Researcher: The target is a DUF488 domain-containing protein from an unclassified Methanosarcina, and the design is a 64-residue minibinder.

Target sequence: MEVKMLLETDFAHLKENISKNTEARFYVIMQHPPKYVRFNQIQECRILSPSDELLQKYKFGSVTWDGFKKKYLNDLKNPIARARIKFIAQESKVHDVYLVSDCDSEDYCYRILLQDAIENFK

Starting binder: NREERLLRDATHLYKGAKQLMGGGKVSEELMQVIINALSKAYGRDKAEVRRVLEEIDAAIRAAQ

Modelled complex:
Amino acid sequence: MEVKMLLETDFAHLKENISKNTEARFYVIMQHPPKYVRFNQIQECRILSPSDELLQKYKFGSVTWDGFKKKYLNDLKNPIARARIKFIAQESKVHDVYLVSDCDSEDYCYRILLQDAIENFK
Amino acid sequence: NREERLLRDATHLYKGAKQLMGGGKVSEELMQVIINALSKAYGRDKAEVRRVLEEIDAAIRAAQ
């Protein structure tokens, strides 16, 4: 049985990953994504992105990573967000699913927190 | 406004469910997930939410 994966990419590699995996699904998890070429496999999912306020607090040092993590995970308890996470989790059982965002650091990226939340629904 | 937000969220969730079904009819299981989420988020009766989703489905079908 082939194991389908929950994956990640940035916008610089988005077109390449779409071309390499035509059955994959892509979820843009940003409040203000840059322009990109629209494909049927791509959905925007702003409800799963941290708020602008939270992102700015982290950027300016008003909250630690641990504080950011706790607030972000709490925000994901929103019923609409939970429904979207459940749909993505179900989809990732039959398709490779990419979470798309631009993070300055892979170690401190909210994409990882969302990935863990989605895996917990599987 | 709150009604516009409800319609936007309902549309996004419904289209997500159709994509999960490969563009086909949304199963009652997925319909219940959507209805429960929207009812909880907006404090709306489940029958009212179902009617909204049915109108969205009709609009999508009419556009095809």

Where do they meet?

Modeller: Mainly along a target helix carrying Pro79, Ile80, Ala83 and Phe87, a nonpolar patch covered by two binder helices. The target's Gln43 and Glu91 form a polar edge. All structures here are predicted, and each verdict on binding is computed from their interfaces, not measured.

Researcher: Each round is compared with the best design so far, the reference. What does A17Y, in the binder's first helix, do?

Modeller: By the model, it makes binding far less likely. Ala17 rests against the target's Phe87, and with tyrosine there the binder has no reliable placement. The space probably cannot take a large ring.

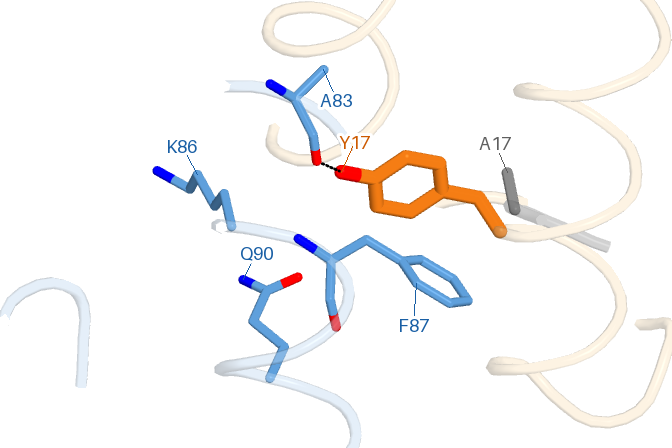
A17Y is shown near target Ala83, Lys86, Phe87 and Gln90, with the old side chain gray, the new one orange and target residues blue. Only one of the repeated predictions is pictured each time, with dashes for its possible hydrogen bonds; the description keeps to bonds found in a majority of the models.

Researcher: What about L13I with L20N, on the same helix?

Modeller: That design is also far less likely to bind, and the model cannot settle on a pose. Leu13 normally lies against the target's Ile80, Ala83, Arg84 and Phe87, while Leu20 meets its Gln90 and Glu91. Isoleucine branches closer to the backbone and asparagine is polar, so either could spoil the packing.

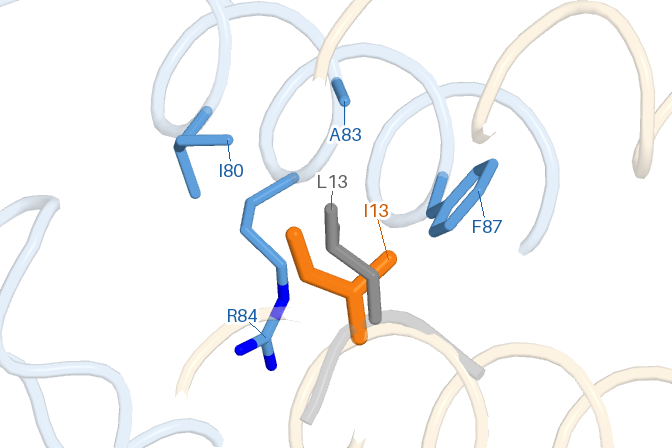
L13I is laid onto the earlier design's pose beside target Ile80, Ala83, Arg84 and Phe87.

Researcher: And L13M paired with A37F, in the second helix?

Modeller: Predicted binding becomes far less likely, with no dependable complex. Methionine puts a longer, more flexible chain into Leu13's site, and phenylalanine may crowd the target's Pro79, which Ala37 touches. Their effects cannot be separated.

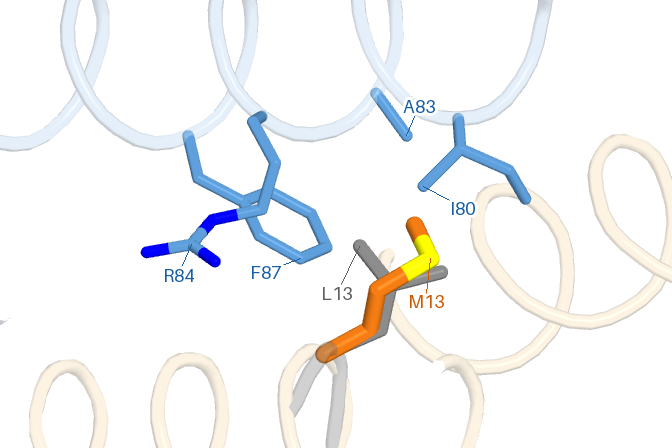
L13M is overlaid on the earlier pose with target Ile80, Ala83, Arg84 and Phe87.

Researcher: How does Q19R, in the first helix, fare?

Modeller: The model finds it more likely to bind, so it becomes the reference. Gln19 hydrogen-bonds to the target's Gln43 and Glu91. Arginine keeps the bond and packing with Gln43 and forms a salt bridge with Glu91. That pairing plausibly outweighs sitting near another positive charge, the target's Arg25.

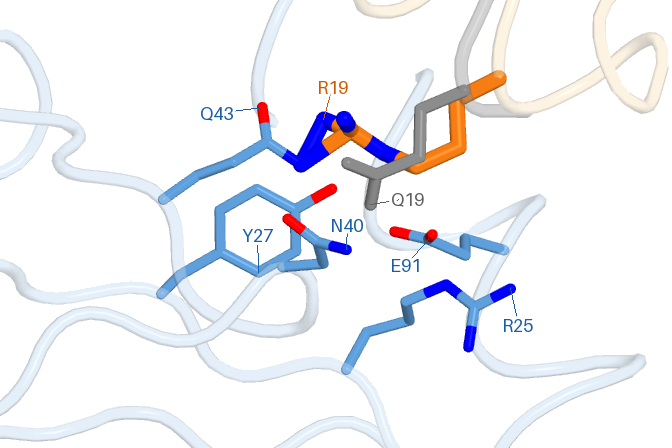
Q19R appears among target Arg25, Tyr27, Asn40, Gln43 and Glu91.

Researcher: What happens with R19K?

Modeller: Lysine leaves the design less likely to bind, by the model. It still leans on the target's Gln43 but loses the hydrogen bond and the salt bridge, although binder Val33 gains contact with target Ala83. Positive charge alone seems insufficient, and arginine's reach and broad hydrogen-bonding tip may matter.

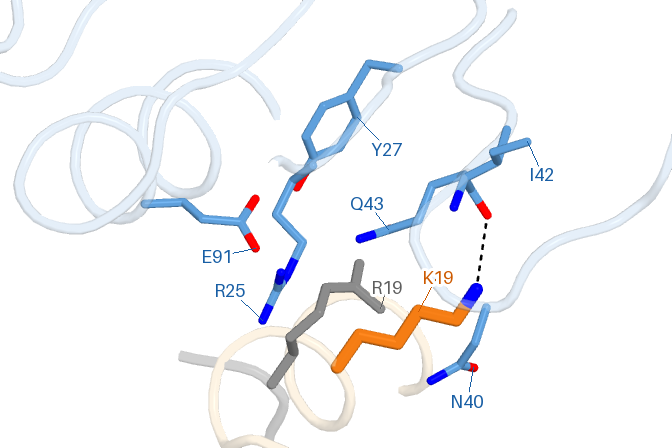
R19K is drawn with target Arg25, Tyr27, Asn40, Ile42, Gln43 and Glu91.

Researcher: The next round combines L20I and A37L, one on each helix.

Modeller: Together they make binding far less likely in the prediction, and the pose is uncertain. In the reference, Leu20 lies against the target's Phe87, Gln90 and Glu91, and Ala37 against its Pro79. Altered branching at 20, added bulk at 37, or both could upset the fit.

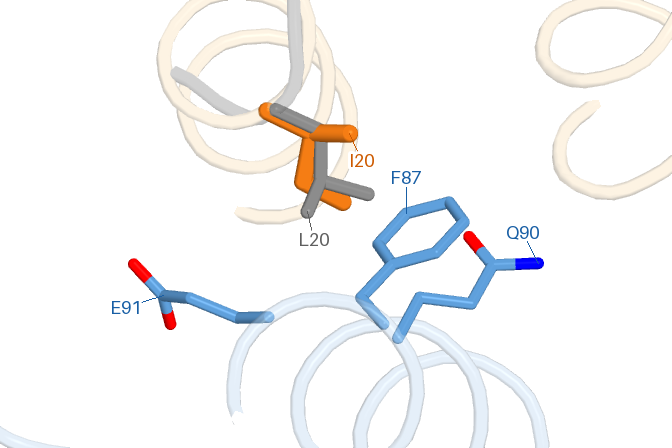
L20I is placed on the earlier pose next to target Phe87, Gln90 and Glu91.

Researcher: And I34L alone, in the second helix?

Modeller: It is far less likely to bind, according to the model. Ile34 touches the target's Phe87, whereas the leucine variant finds no convincing position. The residues are equal in size and both nonpolar, so shape may matter, but the contacts do not explain so large a drop.

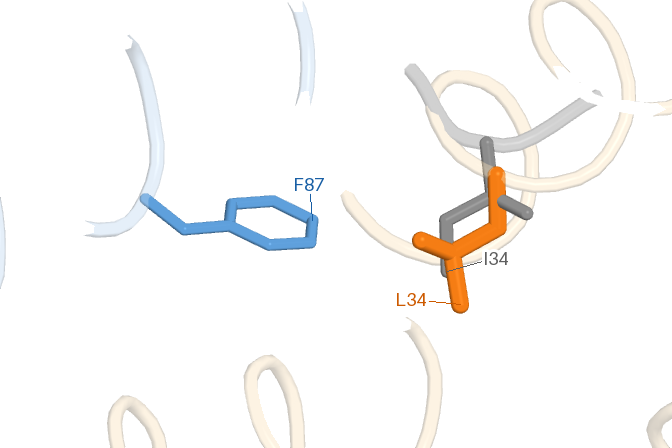
I34L is shown beside target Phe87.

Researcher: What does K40E do, farther along that helix?

Modeller: Binding is predicted to be more likely, and K40E joins Q19R in the reference. Both lysine and glutamate rest on the target's Pro79, and binder Arg19 loses its hydrogen bond to target Gln43, so the contacts do not account for the gain. A negative charge might suit the target's nearby Arg82, though no salt bridge appears.

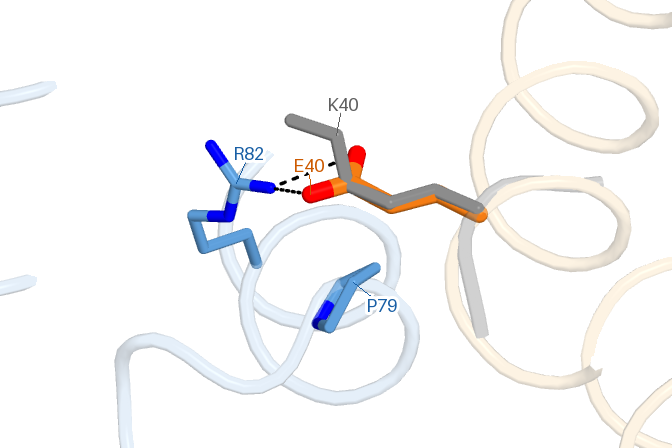
K40E is drawn near target Pro79 and Arg82.

Researcher: Back on the first helix, what about R19N?

Modeller: The model rates it less likely to bind. Asparagine only grazes the target's Gln43 and Glu91, and the salt bridge is gone. It is probably too short to engage this edge well.

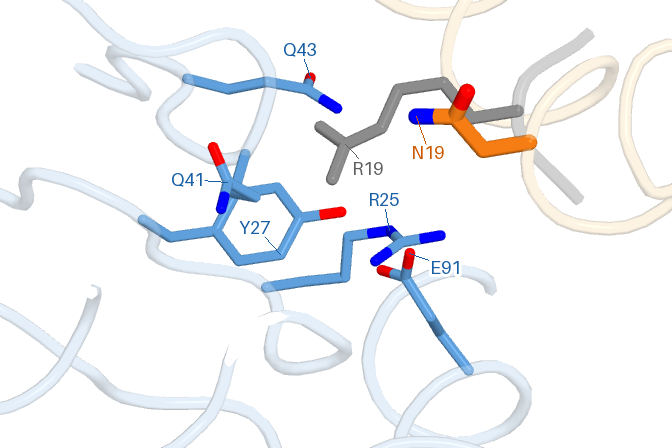
R19N appears with target Arg25, Tyr27, Gln41, Gln43 and Glu91.

Researcher: And H12Y, earlier in that helix?

Modeller: The predicted chance of binding is about the same, so the reference stands. His12 just brushes the target's Arg84, while tyrosine hydrogen-bonds to it and packs against both it and Ile80. Elsewhere, binder Arg19 and Val33 gain packing, but Leu20 and Leu38 lose some. These shifts may cancel out.

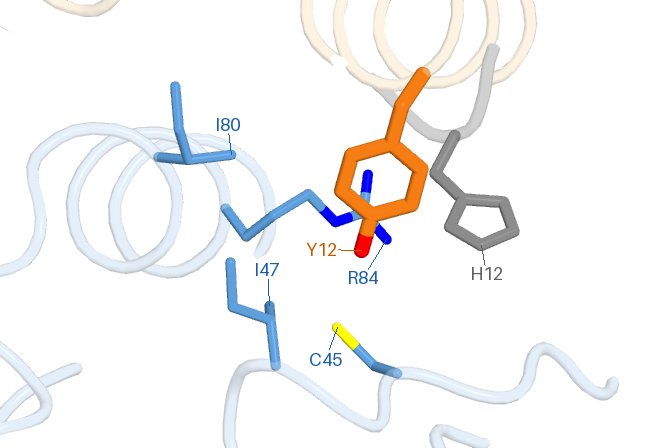
H12Y is shown with target Cys45, Ile47, Ile80 and Arg84.

Researcher: What comes of R19E?

Modeller: That mutation makes binding far less likely, by the model. Glutamate forms a salt bridge with the target's Arg25 but sits near its negatively charged Glu91, the reverse of arginine's arrangement. The two bridges are apparently not interchangeable, and complementing Glu91 seems to matter more.

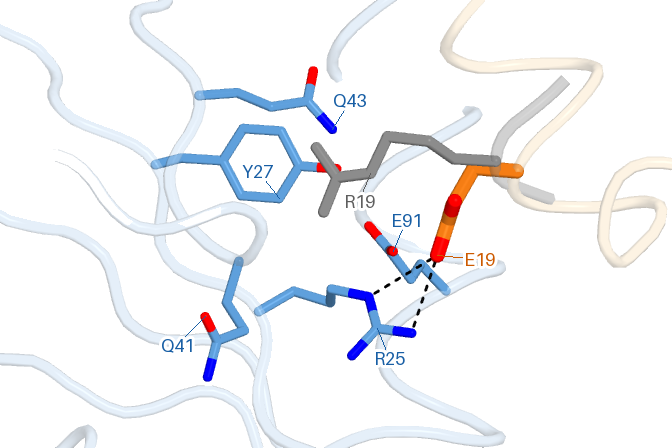
R19E is drawn among target Arg25, Tyr27, Gln41, Gln43 and Glu91.

Researcher: How about I34M, in the second helix?

Modeller: The model sees it as about equally likely to bind, and Ile34 stays. Methionine preserves the contact with target Phe87, while binder Arg19 picks up packing on target Arg25. Perhaps a flexible chain can adapt to a space that leucine's fork cannot.

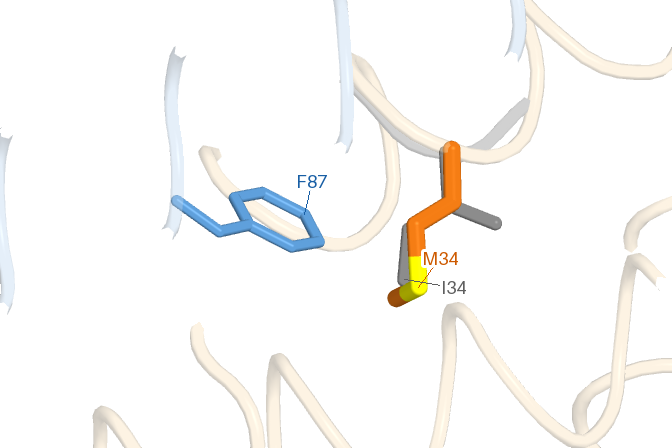
I34M appears next to target Phe87.

Researcher: What do A17G and R19F do together in the first helix?

Modeller: They leave the design less likely to bind in the prediction. Glycine all but loses alanine's contact with the target's Phe87, and it tends to loosen helices. Phe19 spreads over the target's Arg25, Tyr27, Gln41 and Gln43, with a backbone hydrogen bond to Arg25, but gives up the Glu91 salt bridge. Binder Leu20 also loses touch with target Gln90. Either mutation could be responsible.

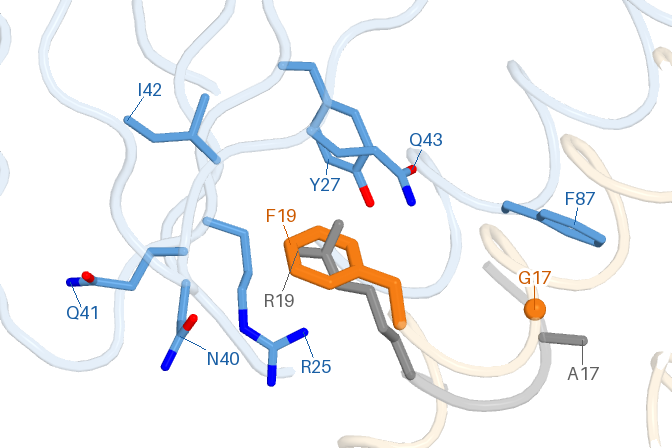
R19F and A17G are shown with target Arg25, Tyr27, Gln41, Gln43 and Phe87.

Researcher: And D9Q in the first helix with A37R in the second?

Modeller: Binding is far less likely, by the model, and no trustworthy pose emerges. Asp9 touches the target's Ile80 in the reference, and Ala37 its Pro79. As before, a larger residue at 37 accompanies a steep drop. That suggests crowding, but each case includes a second mutation.

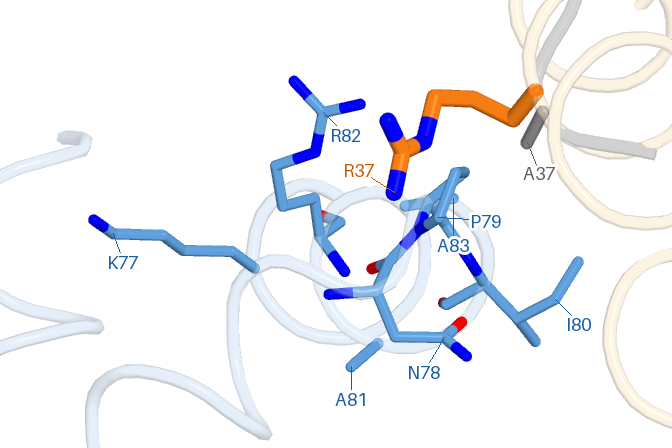
A37R is laid onto the earlier pose beside the target stretch from Lys77 to Ala83.

Researcher: What about L13Q by itself?

Modeller: The model judges it far less likely to bind and cannot place it with confidence. Leu13 sits in the middle of the patch, against the target's Ile80, Ala83, Arg84 and Phe87. Burying a polar amide there is probably costly, and this round isolates the position's importance.

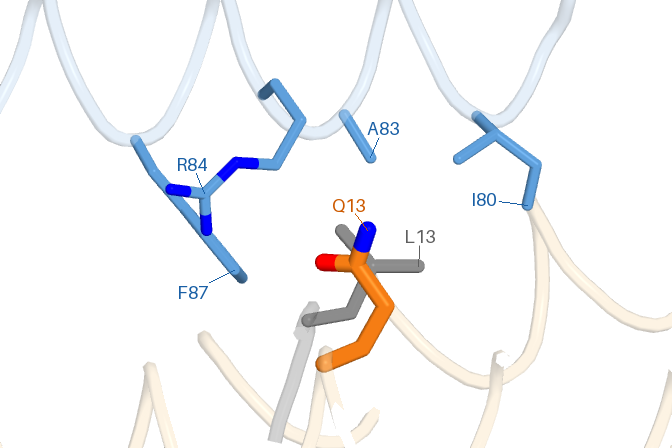
L13Q is drawn with target Ile80, Ala83, Arg84 and Phe87.

Researcher: How does H12E in the first helix fare with L38F in the second?

Modeller: This pair is far more likely to bind, by the model, and becomes the reference. Where histidine hardly reaches the target, Glu12 forms a salt bridge with target Arg46, hydrogen-bonds to that residue's backbone and makes a backbone hydrogen bond to target Arg84. It also packs against Arg46 and target Glu44, despite sharing the latter's charge. Phe38 keeps leucine's contact with target Ile80, using a larger nonpolar surface.

Elsewhere, binder Arg8 meets target Arg46, although both are positive, and binder Lys15 gains a backbone hydrogen bond to target Gln43. The binder's Asp9 and Leu13 leave target Ile80, and its Val33 leaves target Lys86. The new polar network is a plausible cause of the gain, but neither mutation appears alone, so neither can take the credit.

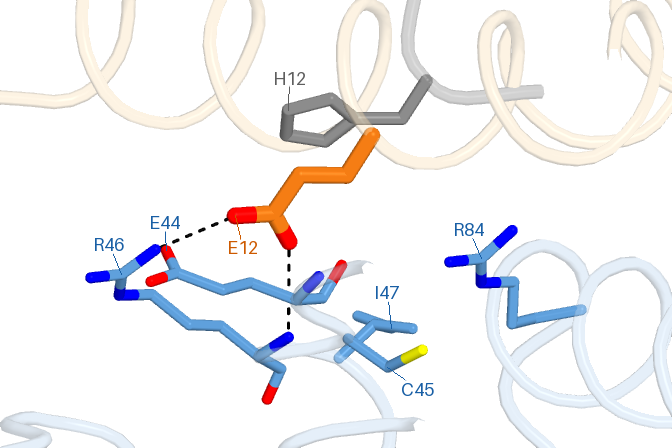
H12E is shown among target Glu44, Cys45, Arg46, Ile47 and Arg84.

Researcher: Which design is best overall?

Modeller: The one carrying H12E, Q19R, L38F and K40E. Its interface is confidently predicted, and the model finds it far more likely to bind than the starting design.

Final binder: NREERLLRDATELYKGAKRLMGGGKVSEELMQVIINAFSEAYGRDKAEVRRVLEEIDAAIRAAQ

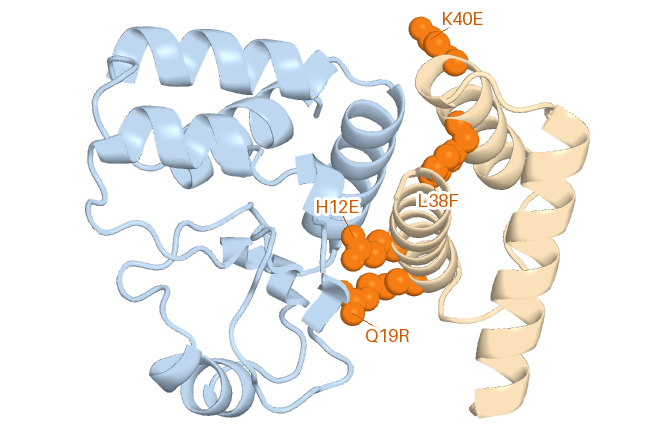
The whole final complex is shown with the target pale blue, the binder pale orange and the side chains that differ from the start as orange spheres.

Researcher: So what does this target want from a binder?

Modeller: The predictions favor a closely fitted nonpolar core. The binder's Leu13, Ala17, Leu20, Leu30, Val33 and Ile34 surround target Phe87, with methionine tolerated at 34. Its Ala37, Phe38, Ala41 and Tyr42 cover the target's Pro79 and Ile80.

Around that core, they favor glutamate at binder position 40, glutamate at 12 together with Phe38, and arginine at 19. Arginine's value may lie partly in versatility: in the final complex it packs against target Glu91 without the salt bridge, and hydrogen-bonds to target Tyr27 and the backbone of Asn40.

They argue against polar glutamine at binder position 13, a large ring at 17, leucine at 34, and lysine, asparagine or especially glutamate at 19. Keeping leucine at 20 and a small residue at 37 also looks prudent, though that rests only on paired mutations.